Side-chain changes in a nanobody against a DUF7793 protein

The target is a DUF7793 domain-containing protein from Nannocystis: MPFFYEEATTPQNRPLLRILARDEVTLADAEGLGARIEVGAPNHRWRILSIVEKGTEYSAGARKYFPSLQPKYGAIAVVVTSPIVRAAINMMMRLTGQAPNLRLFTTEAEGLAWLDELEI

The starting binder is a 119-residue nanobody: EVQLVESGGGLVQPGGSLTLSCAASGFSISTAFMAWYRQAPGKKRELVAGIDRAGRTQYMDSVKGRFTISRDNAKNSVYLQMNSLRAEDTAVYYCAAYQILGPLLVRYWGQGTLVTVSS

Backbone model:
């Protein structure tokens, strides 16, 4: 199972959906997330802390589907802990302006802090 | 199918120059952060240079001033101009692409091109 979900709260008691991504993420997996966050669903417009494990891969279908989820979440912090990717993430964080509600991090603590402070 | 194909590697004398190319297919690089990595024999793969979607660049310290990364979105290609090459630059060079897709960071690798700097 490539997605583990945990409902939690931020330090300021804001609703948070924590996702652990691993192995291969398929279209069906992406649609499962979509079902959790669509209009009327339990996690609609929640803050998301997405933790991507080393070696996680994504099918073509999943990659095409995920952009459609942007209006359904409040904000996403994407945490990538792989050492080979960390340098690229740090460089991207310095160079690339990110969407106001989407941001990359190399630690879970930093991603959580950002989500906690973000006004959505 | 996403592919990144590097070319331009070869044997070069110290102080020489090479241009590496990376041709992408199966996605548009205009949506991606592009990077060059290298891996010397017996060493871990290390980030050399990166270029974001807006063309802003950053380099590892040891190559600053000698290497230039660039992108041509119309040709769906990324380049690494390597000048003033040194023996320690000998490595297999890999092109990489990163896309942020909602909760995901998606990464692609090329197969690599060998650069040998030897007198």
């Amino acid at each position: 199972m490539p997605f583990f979900y945990e409902e939690a709260t931020t330090p300021q008691n804001r609703p948070l959906l924590r996702i652990l991504a691993r192995d291969e993420v398929t279209l069906a997996d992406a649609e499962g997330l979509g079902a959790r966050i669509e209009v009327g669903a339990p996690n609609h417009r929640w803050r998301i802390l997405s933790i991507v494990e080393k070696g996680t891969e994504y099918s073509a279908g999943a990659r095409k589907y995920f952009p459609s989820l942007q209006p359904k979440y409040g904000a996403i912090a994407v945490v990538v802990t792989s050492p080979i990717v960390r340098a690229a993430i740090n460089m991207m964080m310095r160079l690339t302006g990110q969407a106001p509600n989407l941001r990359l991090f190399t630690t879970e603590a930093e991603g959580l802090a950002w989500l906690d402070e973000l006004e959505i | 199918e996403v592919q990144l194909v590097e070319s331009g590697g070869g044997l070069v004398q110290p102080g020489g120059s090479l241009t590496l190319s990376c041709a992408a297919s199966g996605f548009s690089i205009s949506t991606a952060f592009m990077a060059w990595y290298r891996q010397a024999p017996g060493k871990k793969r290390e980030l050399v240079a990166g270029i974001d979607r807006a063309g802003r660049t950053q380099y590892m310290d040891s190559v600053k001033g000698r290497f230039t990364i660039s992108r041509d979105n119309a040709k769906n290609s990324v380049y690494l101009q390597m000048n003033s090459l040194r023996a320690e630059d000998t490595a297999v060079y890999y092109c990489a692409a990163y896309q942020i897709l909602g909760p995901l960071l998606v990464r692609y690798w090329g197969q690599g091109t060998l650069v040998t700097v030897s007198s």

The site is largely hydrophobic. Target helices supply R63, F66 and a stretch from I84 to L95, strands add S50, V52, I76, L102 and L104, and a loop contributes Y58. Numbering is sequential along each chain, with no antibody scheme. Every structure and outcome here is computed, not measured.

Step 1. Binder I100 rests against target L102 and L104, and binder L105, also in CDR3, against target V80, I89 and M92. Should I100→F + L105→F be a priority to make?

Prediction: No, binding falls. The variant cannot be placed reliably. The rings may be too bulky, though neither is tested alone.

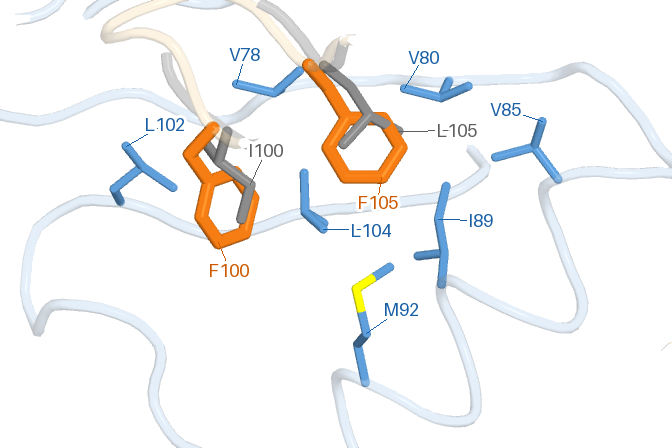
I100→F + L105→F, with old side chains gray, new ones orange, and target residues including V80, I89 and L102 blue. In every panel, a dashed line is a polar contact in that particular model; the text follows the consensus of the predictions, so the two can differ.

Step 2. In CDR2, R56 lies against target L95 and hydrogen-bonds to its backbone. Would R56→I make the modelled complex more or less stable?

Prediction: Much less stable. No dependable pose emerges. Isoleucine's side chain cannot donate that hydrogen bond, a likely cost.

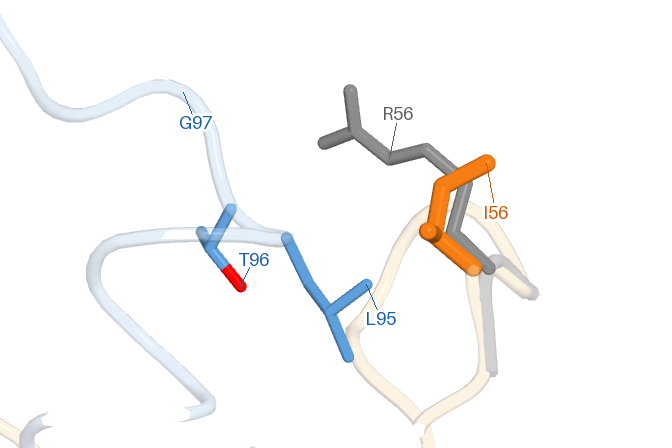
R56→I laid onto the earlier pose, beside target L95 and T96.

Step 3. G50 in CDR2 only grazes target M91 and L95. Is complex formation favoured by G50→R?

Prediction: Strongly disfavoured. The binder's placement becomes uncertain. A long, charged side chain probably fits poorly against this nonpolar helix face.

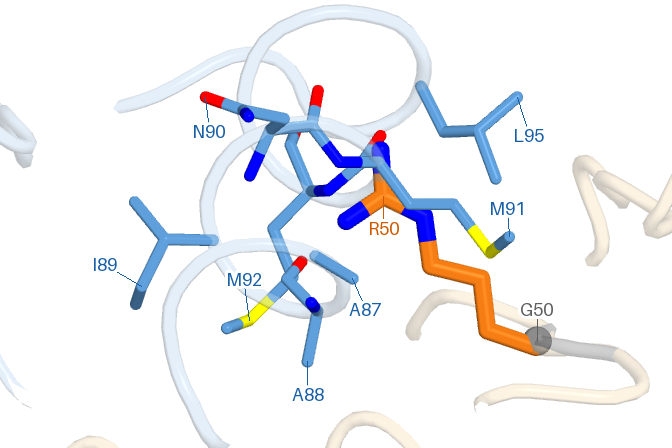
G50→R laid onto the earlier pose, near target M91, M92 and L95.

Step 4. F33 in CDR1 covers target M91 and M92. Can F33→A be expected to out-bind the best design so far?

Prediction: No, it falls far short. There is no trustworthy pose, but methionines pack well against aromatic rings, and alanine presumably leaves them uncovered.

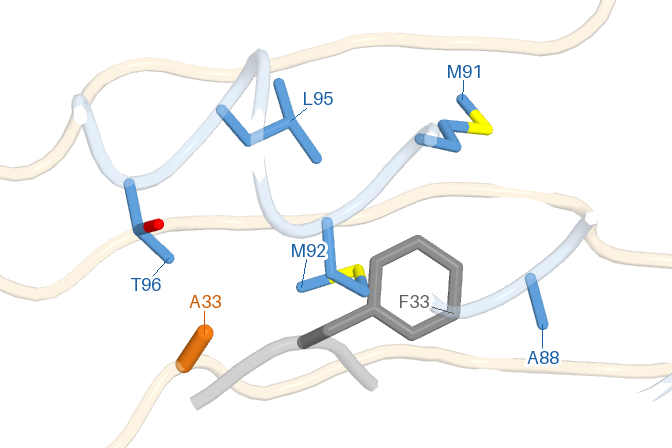
F33→A beside target M91 and M92.

Step 5. The binder's L104, in CDR3, meets target Y58 and F66. Does L104→V give a better, worse or equivalent binder?

Prediction: A far better binder, and now the best design so far. Valine touches the same aromatic residues, so the contacts alone don't explain the gain. A shorter side chain may let the loop settle more comfortably.

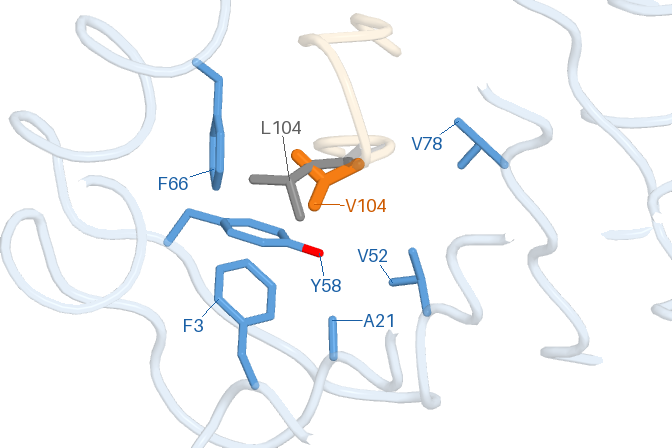
L104→V among target V52, Y58 and F66.

Step 6. Binder G50 skims target M91, while L101 in CDR3 leans on target R63. Does G50→L + L101→I raise predicted binding?

Prediction: It doesn't; it lowers it. L50 reaches target M91 and M92, and I101 adds target F66 and P67. However, binder F33 loses M91 and binder L105 loses M92. The new leucine may displace useful neighbours, though either change could be responsible.

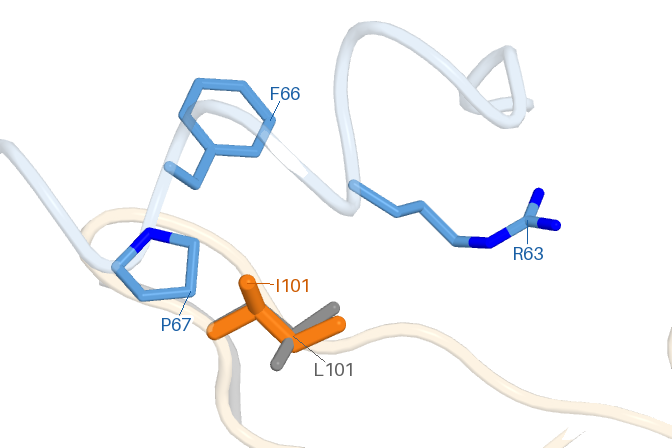
L101→I beside target R63, F66 and P67.

Step 7. Q58 in CDR2 lies across target M91 and L95. Does Q58→M deserve priority?

Prediction: Not particularly; binding is about unchanged, and glutamine stays. Methionine keeps M91 but loses L95, so a more hydrophobic side chain seems to buy nothing.

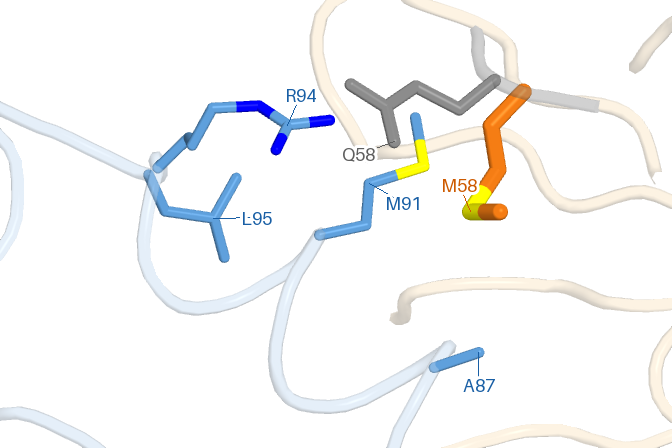
Q58→M near target M91, R94 and L95.

Step 8. In CDR3, G102 brushes target F66, I76, V78 and L102. Its neighbour P103 nestles against target L33, F66 and I76, with a backbone hydrogen bond to target S50. Would G102→P + P103→S make the complex more or less stable?

Prediction: Much less stable. P102 contacts target F66, P67, Y73 and L102, and binder Q58 gains target R94, but S103 keeps only the hydrogen bond. Lost packing at 103 or a reshaped loop could account for the drop.

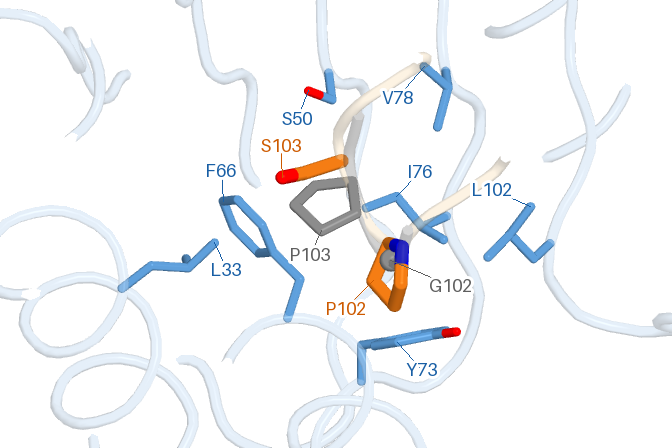
G102→P + P103→S among target L33, S50, F66 and I76.

Step 9. D52 in CDR2 touches target L95, and R107 in CDR3 touches target V85. Is complex formation favoured by D52→S + R107→S?

Prediction: Favoured, and both changes carry forward. S52 only grazes target L95 and T96, and S107 has no lasting contact. Elsewhere, binder F33, Y37 and V104 gain target L95, I84 and V52, respectively. Removing charges beside nonpolar residues may allow closer seating, but the credit belongs to the pair.

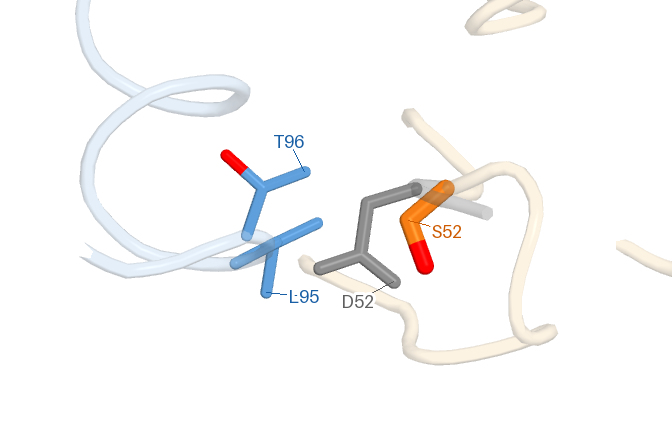
D52→S beside target L95 and T96.

Step 10. Binder F33 now spans target M91, M92 and L95. Can F33→I be expected to out-bind the best design so far?

Prediction: No, it falls short. Isoleucine retains only M92, suggesting that the ring's breadth matters as well as its hydrophobicity.

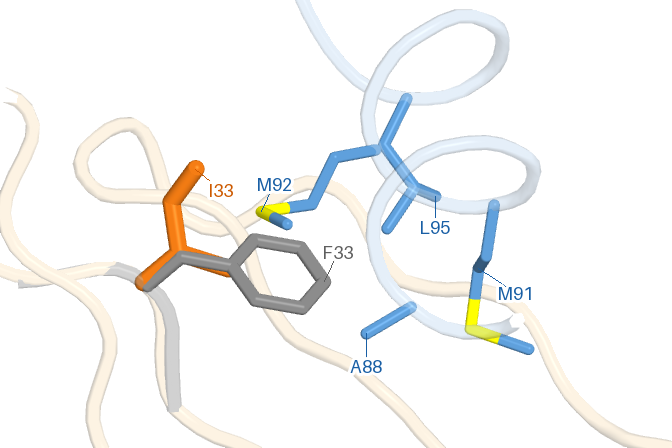
F33→I near target M91, M92 and L95.

Step 11. Binder G102 still sits lightly near target F66 and I76, while P103 engages both, along with target L33 and S50. Is G102→F + P103→H better, worse or equivalent?

Prediction: A worse binder. F102 reaches target L33, I37, F66, L69, Y73 and I76, and H103 keeps proline's partners while adding target F3. Yet binder V104 loses target F66 and binder V106 loses target R63. The extra bulk may push the rest of the loop out of position.

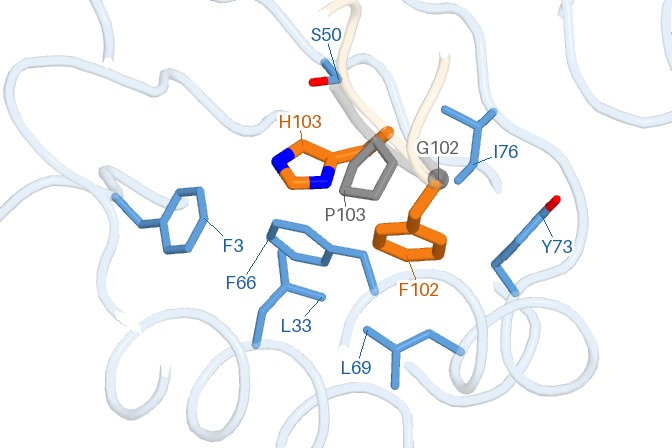
G102→F + P103→H among target F3, L33, F66 and Y73.

Step 12. Binder V104 sits among target V52, Y58 and F66. Does V104→A raise predicted binding?

Prediction: It doesn't; binding is roughly flat, and valine stays. Alanine gives up V52 but keeps the aromatic contacts. Avoiding leucine's bulk apparently matters more than filling the space.

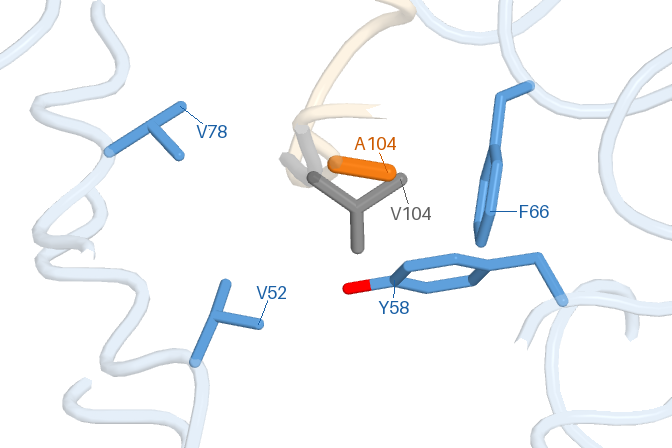
V104→A beside target V52, Y58 and F66.

Step 13. V106 in CDR3 rests on target Y58 and R63. Should V106→W move up the list to make?

Prediction: No particular reason; binding is about the same. Tryptophan keeps both partners, while binder F33 loses target L95 and binder Y108 loses its hydrogen bond to R63. Those losses may offset any benefit from the larger ring.

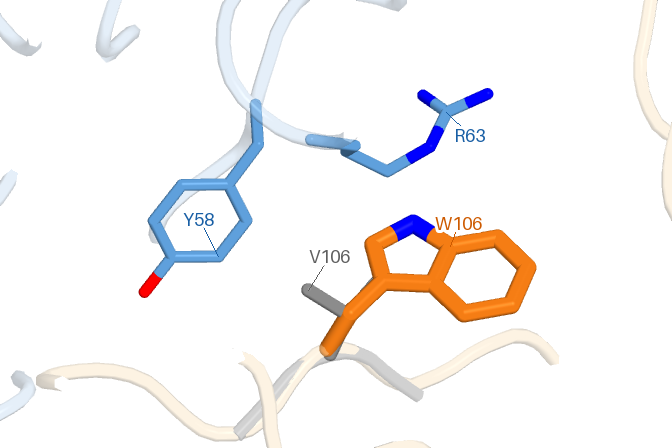
V106→W beside target Y58 and R63.

Step 14. Binder F33 still covers target M91, M92 and L95. Would the complex be more or less stable with F33→G?

Prediction: Less stable. Glycine makes no persistent contact with the target, which again suggests that this patch needs a broad side chain.

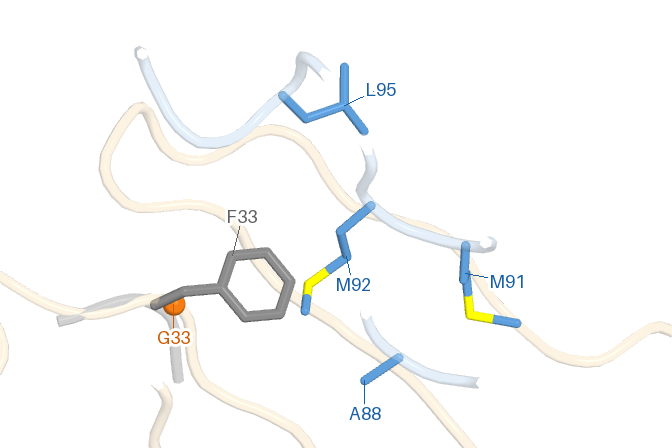
F33→G near target M91, M92 and L95.

Step 15. T57 in CDR2 makes only glancing contact with target L95. Is complex formation favoured or disfavoured by T57→M?

Prediction: Neither; it is essentially unaffected. Methionine hardly reaches L95 either, so the position probably contributes little.

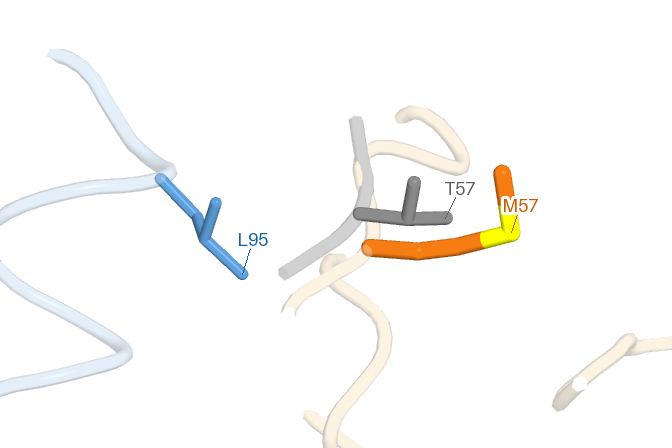
T57→M near target L95.

Step 16. Binder L101 lies against target R63 and F66. Can L101→E be expected to out-bind the best design so far?

Prediction: No, it falls short. Glutamate merely skims target R63, F66 and P67. Despite arginine's positive charge, this spot seems to reward nonpolar packing along its carbon chain and the nearby ring.

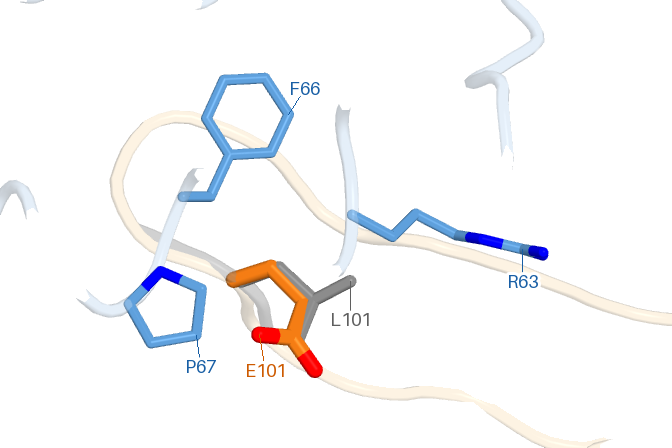
L101→E beside target R63, F66 and P67.

Step 17. Binder L101 contacts target R63 and F66, and binder V104 contacts target V52, Y58 and F66. Is L101→Q + V104→L better, worse or equivalent?

Prediction: A far worse binder. Q101 makes only faint contact, L104 misses V52, and binder V106 loses target Y58. This fits the earlier results for a polar residue at 101 and leucine at 104, though their shares cannot be separated here.

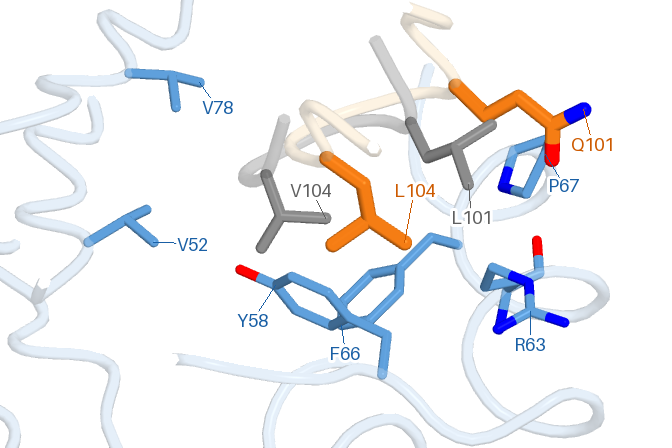
L101→Q + V104→L among target V52, Y58, R63 and F66.

Step 18. Y98 in CDR3 sits against target V85, A88 and M92. Does Y98→L raise predicted binding?

Prediction: It does, and the change is kept. Leucine holds A88 and M92 but releases V85. Binder P103 trades target I76 for L69, and binder F33 loses target L95. A smaller, nonpolar residue may suit this helix face, though the contacts offer no clear explanation.

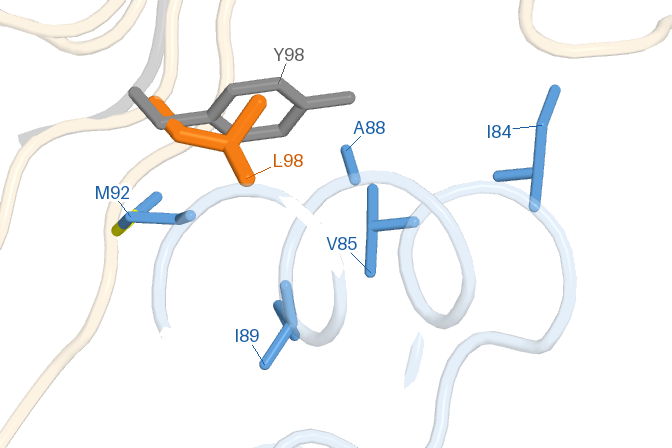
Y98→L beside target V85, A88 and M92.

The best design overall carries D52→S + Y98→L + L104→V + R107→S. It has a confidently modelled interface and is predicted to bind far better than the start.

Its sequence is: EVQLVESGGGLVQPGGSLTLSCAASGFSISTAFMAWYRQAPGKKRELVAGISRAGRTQYMDSVKGRFTISRDNAKNSVYLQMNSLRAEDTAVYYCAALQILGPVLVSYWGQGTLVTVSS

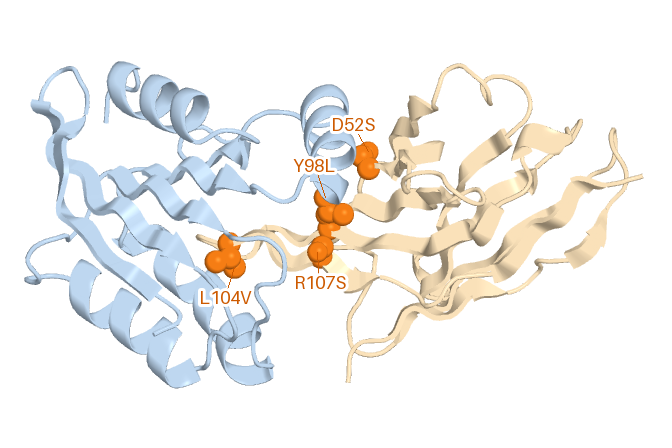
The final complex, with the target pale blue, the binder pale orange and the side chains that differ from the start as orange spheres.

The predictions favour a binder that covers the target's I84 to L95 helix with well-fitted nonpolar side chains: an aromatic ring at binder position 33 over target M91 and M92, and leucine at 98 beside target A88. They also favour binder R56, which hydrogen-bonds to the backbone of target L95. Framework residues Y37, R45, L47 and W109 contact the same helix but are untested.

Around target F66, the predictions favour a hydrophobic residue at binder position 101, the glycine and proline at 102 and 103, and a small side chain, valine or alanine, at 104. Serines at 52 and 107, taken together, fare better than the charged originals, while 57, 58 and 106 tolerate the replacements tried. The changes to avoid are arginine at 50, a polar residue at 101, leucine at 104, loss of the ring at 33, and paired aromatic replacements at 100 and 105 or at 102 and 103.